# Designing a minibinder against prefoldin subunit 2

The target is prefoldin subunit 2: MSNTSSGKGTKSKSNEEVFAGFQTLRNEQRQLANKISELEMDLNEHKIVIETLQAVEPKRKCFRMIGGVLVERTVAEILPELETNLERLPSAIQTLNEQLAHKGQEINDYIEKHDIRVQRGAQQPTEAPSQDSPNAKSNVLVASG

The starting binder is: QSFAERLEEVLRRFEGRREPRAFVLRRPGFELVIYRYRGRPAFIVVIPPDADEDDEEERARLLDEIAEALEEAARQ

The structures and binding effects described here may be plausible, but all are computed and none is measured.

## Trial 1: Ala67Lys

The starting design is the first incumbent, the best so far, and stays so until a variant beats it. Ala67, in the binder's second helix, rests against the target's Met65. What does a long, charged lysine do here?

Predicted binding is essentially unchanged. Lysine keeps the Met65 contact and reaches the target's Gly68, but the extra touch seems to be worth little.

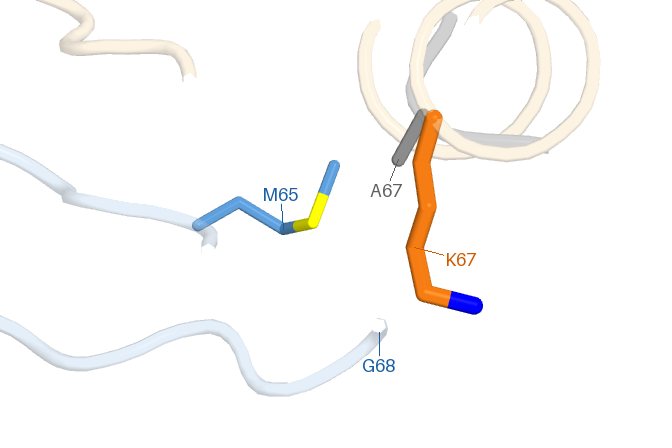
Ala67Lys near the target's Met65 and Gly68, with the old side chain gray, the new one orange and target residues blue. These views use one predicted model apiece and draw its polar contacts as dashes; the text goes by what most predictions agree on, which may be fewer bonds.

## Trial 2: Arg36Asn

Arg36, on the binder's second strand, lies against the target's Glu45 and hydrogen-bonds to it through its backbone. Can asparagine stand in?

The change is predicted to diminish binding, and the binder can no longer be placed reliably. Asparagine offers the same backbone, so arginine's reach or positive charge is probably what is missed.

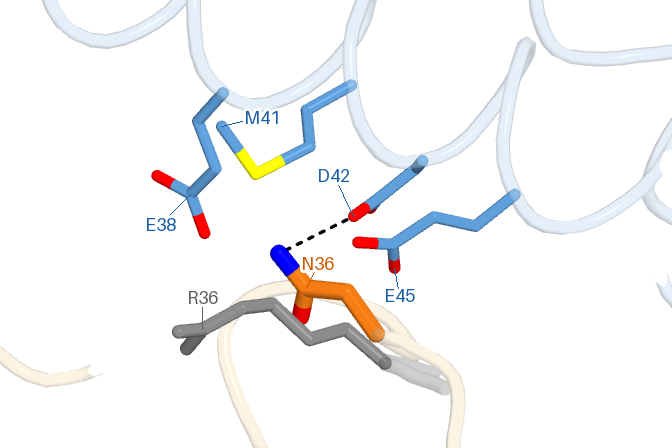
Arg36Asn beside the target's Asp42 and Glu45.

## Trial 3: Val33Tyr, Phe43Arg, Ile47Val, Glu71Lys

Val33 touches the target's Val49, and Glu71 grazes the target around Gly67. Phe43 and Ile47 pair backbones with the target's Met65 and Lys61, while contacting its Leu70 and Phe63, respectively. How does replacing all four fare?

Together they are predicted to diminish binding, leaving the pose uncertain. Several hydrophobic contacts are altered at once, so no single change can be blamed.

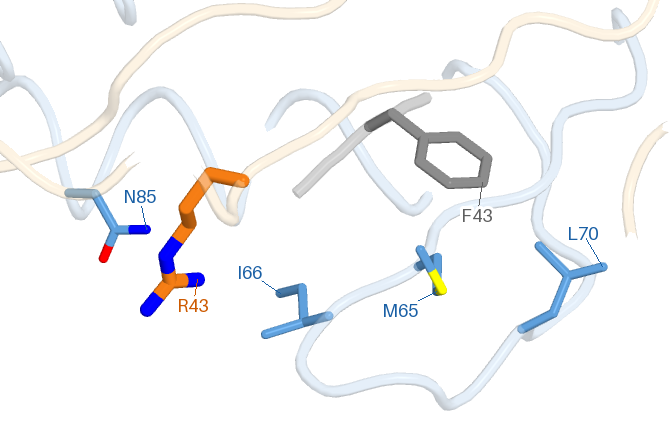
Phe43Arg, laid onto the earlier design's pose, near the target's Met65 and Leu70.

## Trial 4: Arg38Gln, Gly39Leu, Ala42Tyr, Val46Met

Loop residue Arg38 sits near a like charge, the target's Arg88, and Gly39 has no lasting partner. On the third strand, Ala42 meets the target's Ile66, and Val46 its Arg60 and Cys62. What follows from removing the charge and enlarging the other three?

Diminished binding is predicted, with no dependable pose. Crowding may outweigh any relief from repulsion, though the effects cannot be separated.

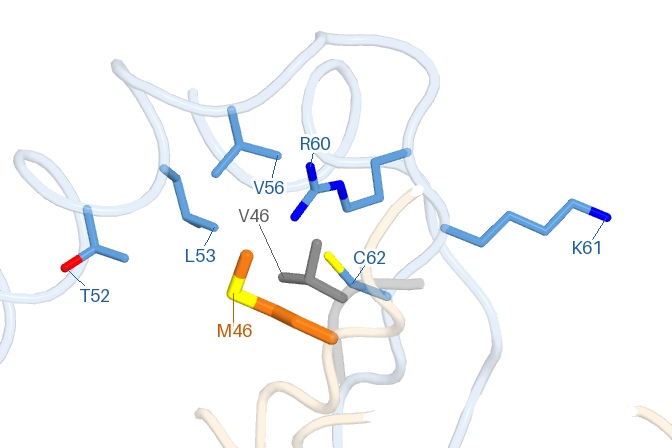
Val46Met near the target's Arg60 and Cys62.

## Trial 5: Val46Asp

Val46 lies against the target's Cys62 and positively charged Arg60. Does an acid suit it?

Aspartate is predicted to diminish binding, and no clear pose emerges. A likely reason is that this spot favors valine's compact, nonpolar shape, which also suits a strand.

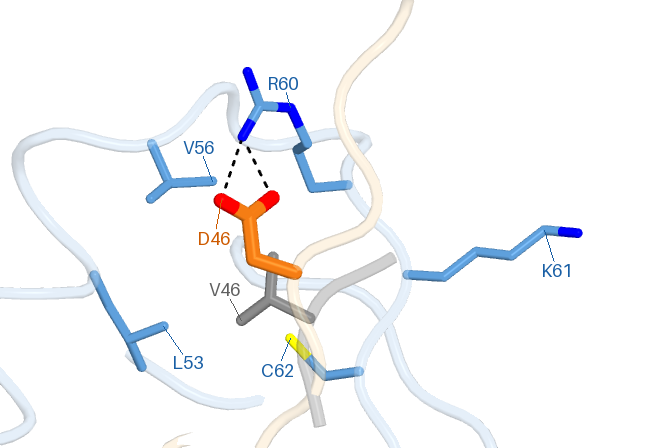
Val46Asp among the target's Leu53, Arg60 and Cys62.

## Trial 6: Glu71His

Glu71, in the second helix, only brushes the target's Met65, Gly67 and Gly68. What happens with histidine there?

The change is predicted to diminish binding and leaves the placement in doubt. Such faint contacts do not explain the loss.

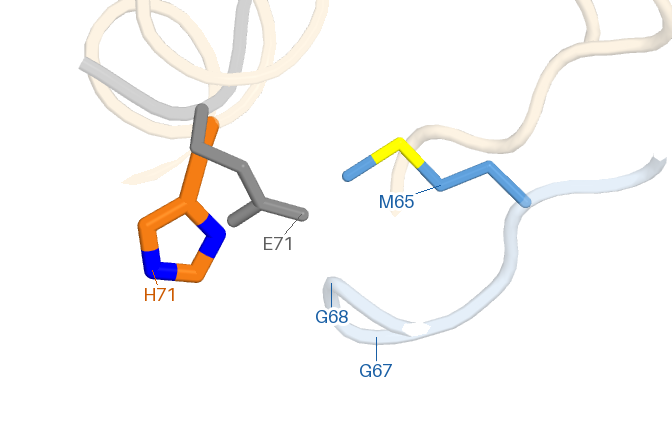
Glu71His near the target's Met65, Gly67 and Gly68.

## Trial 7: Pro49Trp

Pro49, in the loop after the third strand, leans on the target's Arg60. How does a broad aromatic ring compare?

Tryptophan is predicted to diminish binding, and the complex has no trustworthy arrangement. Such rings can stack on arginine, so the original contact offers no clear explanation.

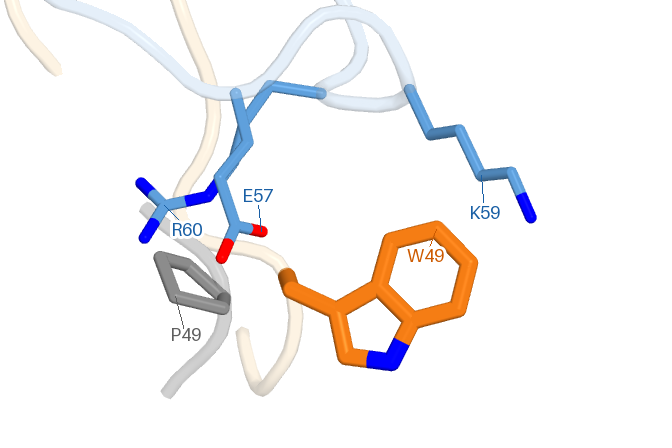
Pro49Trp beside the target's Arg60.

## Trial 8: Ala67Asn

Ala67 still touches the target's Met65. What does a small polar amide do in its place?

The prediction is for about the same binding. Asparagine keeps that contact and adds none.

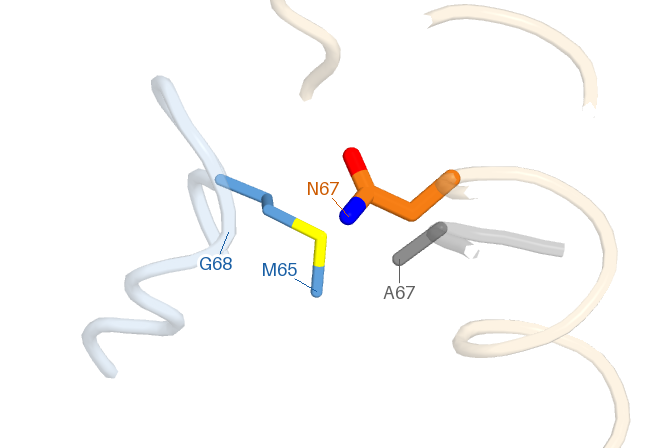
Ala67Asn near the target's Met65 and Gly68.

## Trial 9: Pro41Val

Pro41, early in the third strand, skims the target's Met65, Ile66 and Gly67. Does valine make a difference?

It is predicted to boost binding, and this variant becomes the incumbent. Val41 itself only grazes Met65. Elsewhere, Val45 gains contact with the target's Phe63, the Arg38 backbone hydrogen-bonds to the target's Asp42, and Tyr37 trades the target's Ile66 for its His46. Valine favors strands and restores the backbone NH that proline lacks, so it may help its neighbors settle.

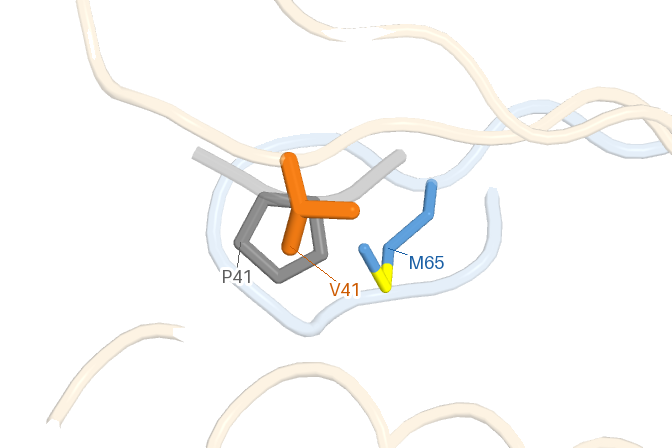
Pro41Val beside the target's Met65.

## Trial 10: Ala67Arg

Ala67, next to the target's Met65, has already been tried as lysine and asparagine. What about arginine in the new incumbent?

Arginine is predicted to diminish binding sharply, with no reliable pose. Lysine was tolerated, so charge alone is an unlikely cause. The bulkier tip or the altered background may matter, but the contacts do not say.

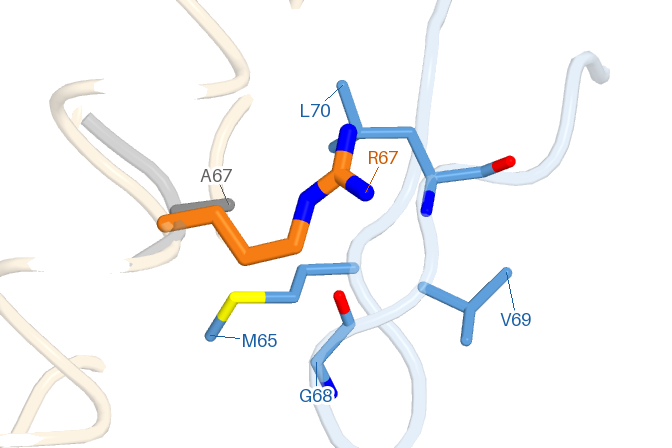
Ala67Arg, laid onto the earlier design's pose, near the target's Met65 and Leu70.

## Trial 11: Val46Trp

Val46 now nestles against the target's Val56 and Cys62. Is there room for tryptophan?

The change is predicted to diminish binding, and the pose becomes unclear. Both an acid and a large hydrophobe have now fared worse alone, suggesting that size matters as well as polarity.

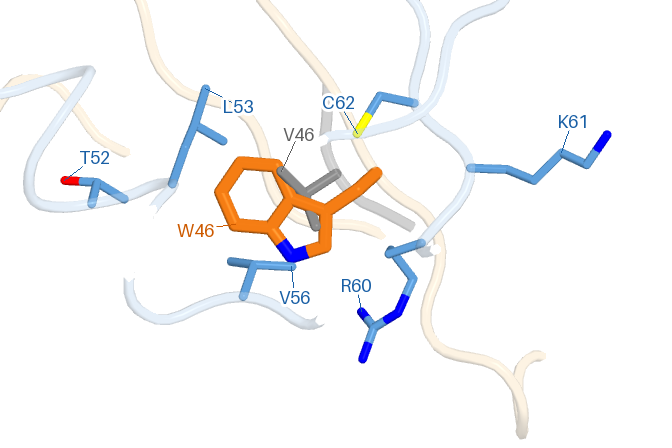
Val46Trp among the target's Leu53, Val56 and Cys62.

## Trial 12: Arg36Ser

In this incumbent, Arg36 makes both a backbone hydrogen bond and a salt bridge with the target's Glu45. What does serine do instead?

It is predicted to diminish binding greatly, and no convincing pose remains. Like asparagine, serine is short and neutral, so it presumably cannot replace arginine beside this acidic patch.

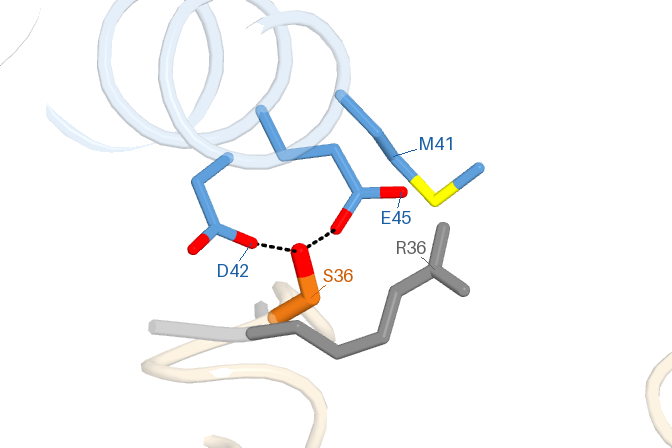
Arg36Ser near the target's Asp42 and Glu45.

## Trial 13: Tyr37Glu, Ala42Thr, Val46Ile, Ile47Gly

Tyr37 contacts the target's His46, Asn85 and Leu89. Ala42 brushes the target's Met65, Val46 meets its Val56 and Cys62, and Ile47 covers its Phe63. How do these four changes work together?

The set is predicted to diminish binding, with the binder's position unresolved. Glycine strips away a hydrophobic side chain and loosens the backbone, which could contribute, but no change is isolated.

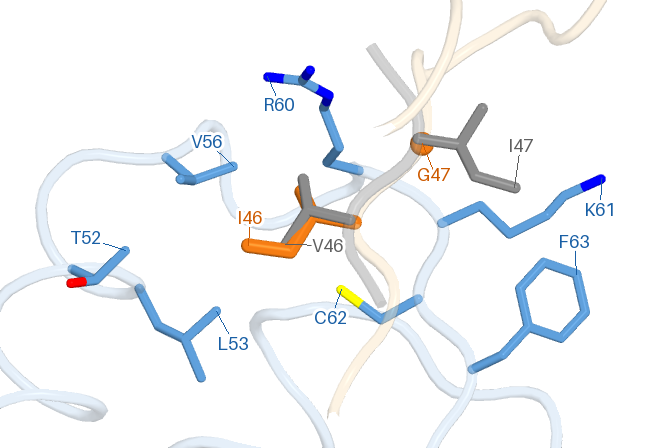
Val46Ile and Ile47Gly near the target's Val56, Cys62 and Phe63.

## Trial 14: Arg21Val, Val41Pro, Phe43Pro, Ile44Phe

Arg21 and Val41 lightly touch the target's Ile48 and Met65, respectively. Phe43 pairs backbones with that Met65, and Ile44 fits against the target's Leu53, Cys62 and Ile78. What comes of changing them all?

The combination is predicted to diminish binding severely, without a credible pose. Proline at 43 cannot donate a backbone hydrogen bond, and position 41 reverses an earlier gain. A disrupted strand is plausible, though the blame cannot be apportioned.

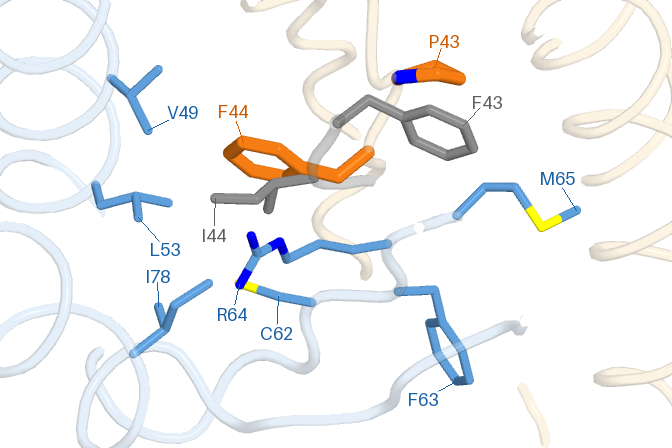
Ile44Phe and Phe43Pro near the target's Leu53, Cys62, Met65 and Ile78.

## Trial 15: Val41Glu, Phe43Leu, Val45Phe, Glu56Thr

Val41 skims the target's Met65, Phe43 lies against its Met65 and Leu70, and Val45 touches and pairs backbones with its Phe63. Glu56, in the second helix, has no consistent partner. What does this set do?

Greatly diminished binding is predicted, and the pose is indeterminate. Three changes fall on the pairing strand and may jointly spoil its fit.

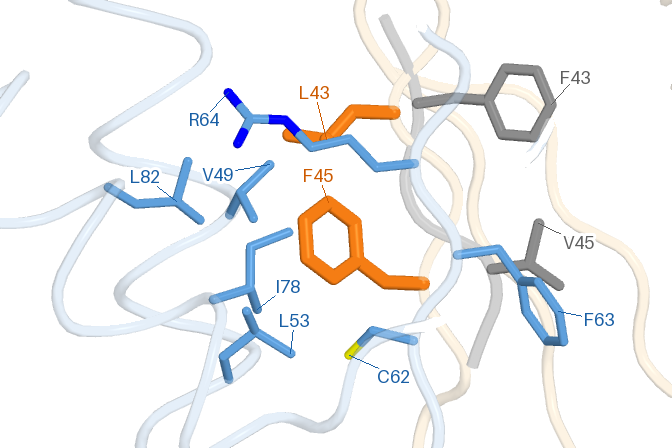
Val45Phe and Phe43Leu near the target's Phe63 and Arg64.

## Trial 16: Tyr37Glu

Tyr37, on the second strand, lies against the target's His46, Asn85 and Leu89. What does glutamate do here on its own?

It is predicted to boost binding greatly and gives a new incumbent. Glu37 forms a salt bridge with the target's Arg64, hydrogen-bonds to its Asn85 and touches its Ile66. The pose shifts, bringing Phe3, Ala4 and Leu7 of the first helix onto the target's Phe63. Ala22 leaves the target's Ile48, Arg36 loses its salt bridge, and Arg38 loses its hydrogen bond.

The new charge pair and helix contacts probably outweigh these losses. In trial 13, the accompanying changes apparently masked this benefit.

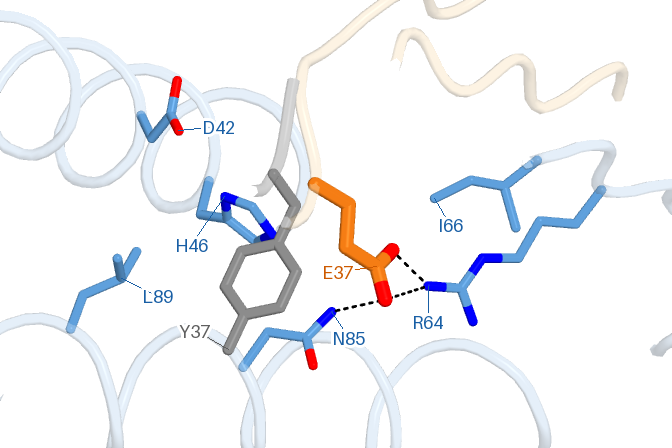
Tyr37Glu among the target's Arg64, Ile66 and Asn85.

## Trial 17: Glu8Arg, Ala22Leu, Phe43Tyr, Ile47Leu

Glu8, in the first helix, touches the target's Leu70, and loop residue Ala22 touches its Glu45. Phe43 pairs with the target's Met65, while Ile47 hydrogen-bonds to its Arg60 and Lys61 and contacts its Phe63. How do these four replacements fare?

They are predicted to boost binding, and all pass into the incumbent. Arg8 adds a hydrogen bond to the backbone of the target's Gly68, Leu22 reaches the target's Ile48, and Tyr43 and Leu47 preserve their predecessors' contacts. Leu7 gains the target's Leu70 and Glu53 forms a salt bridge with its Lys61, while Arg12 and Glu15 lose the target's Gly68 and Met65, respectively. Extending the edges while conserving the strand may explain the gain, but the credit belongs to the group.

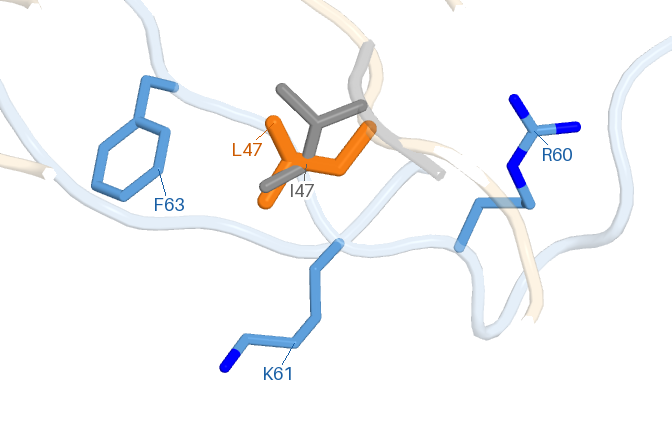
Ile47Leu beside the target's Arg60, Lys61 and Phe63.

## Trial 18: Leu47Lys

Leu47 lies against the target's Lys61 and Phe63, with backbone hydrogen bonds to its Arg60 and Lys61. What does a positive charge bring?

Predicted binding holds about level, so leucine stays. Lysine keeps those contacts and forms a salt bridge with the target's Glu72, while Tyr35 gains a hydrogen bond to the target's Arg64. Glu53 loses its bridge to Lys61, however, so the effects may cancel.

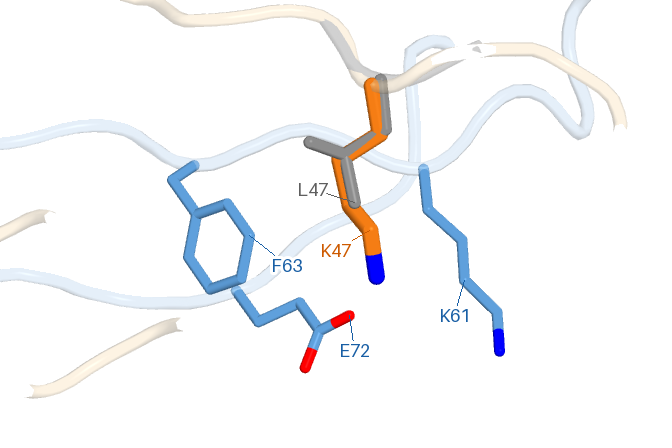
Leu47Lys near the target's Lys61, Phe63 and Glu72.

## Trial 19: Pro49Trp

Pro49 still rests on the target's Arg60. How does tryptophan fare in the present incumbent?

This time binding is predicted to stay much the same, and proline is kept. Trp49 retains the contact, and Glu31 gains a salt bridge to Arg60. The contrast with trial 7 suggests that tolerance here depends on the rest of the interface.

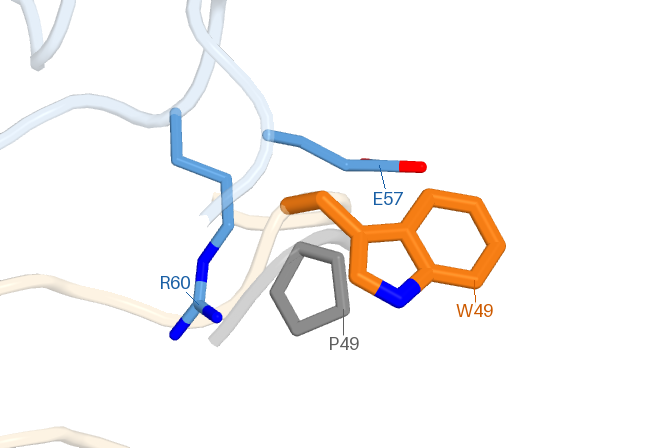
Pro49Trp near the target's Glu57 and Arg60.

## What this target wants

The best design comes from trial 17 and carries Glu8Arg, Ala22Leu, Tyr37Glu, Pro41Val, Phe43Tyr and Ile47Leu. It is predicted to bind far better than the start, with a confidently modelled interface.

Its sequence is: QSFAERLREVLRRFEGRREPRLFVLRRPGFELVIYRERGRVAYIVVLPPDADEDDEEERARLLDEIAEALEEAARQ

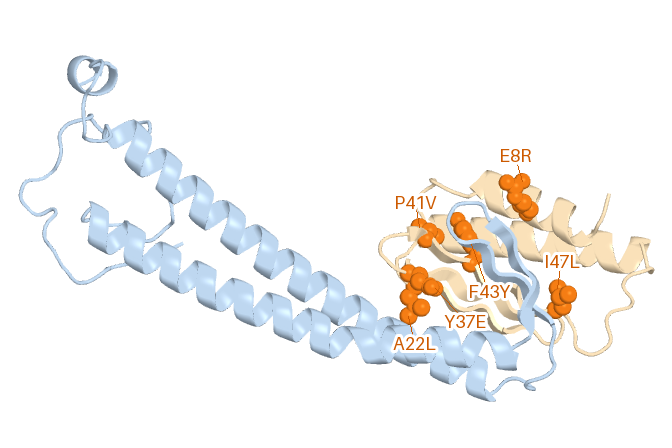
The final complex, with the target pale blue, the binder pale orange and side chains that differ from the start as orange spheres.

The predictions favor a binder strand whose positions 43, 45 and 47 pair backbones with the target's Met65, Phe63 and Lys61. The best arrangement has valine at 41, an aromatic at 43, aliphatic residues at 44 and 45, compact valine at 46, and a side chain at 47 long enough to cover Phe63.

Around that strand, they favor glutamate at 37, facing the target's Arg64 and Asn85. Nonpolar residues at 3, 4, 7 and 11 cover the target's Phe63, Met65 and Leu70, while Leu22, Val33 and Tyr35 meet the target helix around Ile48 and Val49.

They disfavor proline in the pairing strand, an acid or a bulky ring at 46, and, at least in the earlier poses, short neutral residues at 36, arginine at 67 and histidine at 71. Extra contacts at 47, 49 or 67 bring no predicted gain by themselves.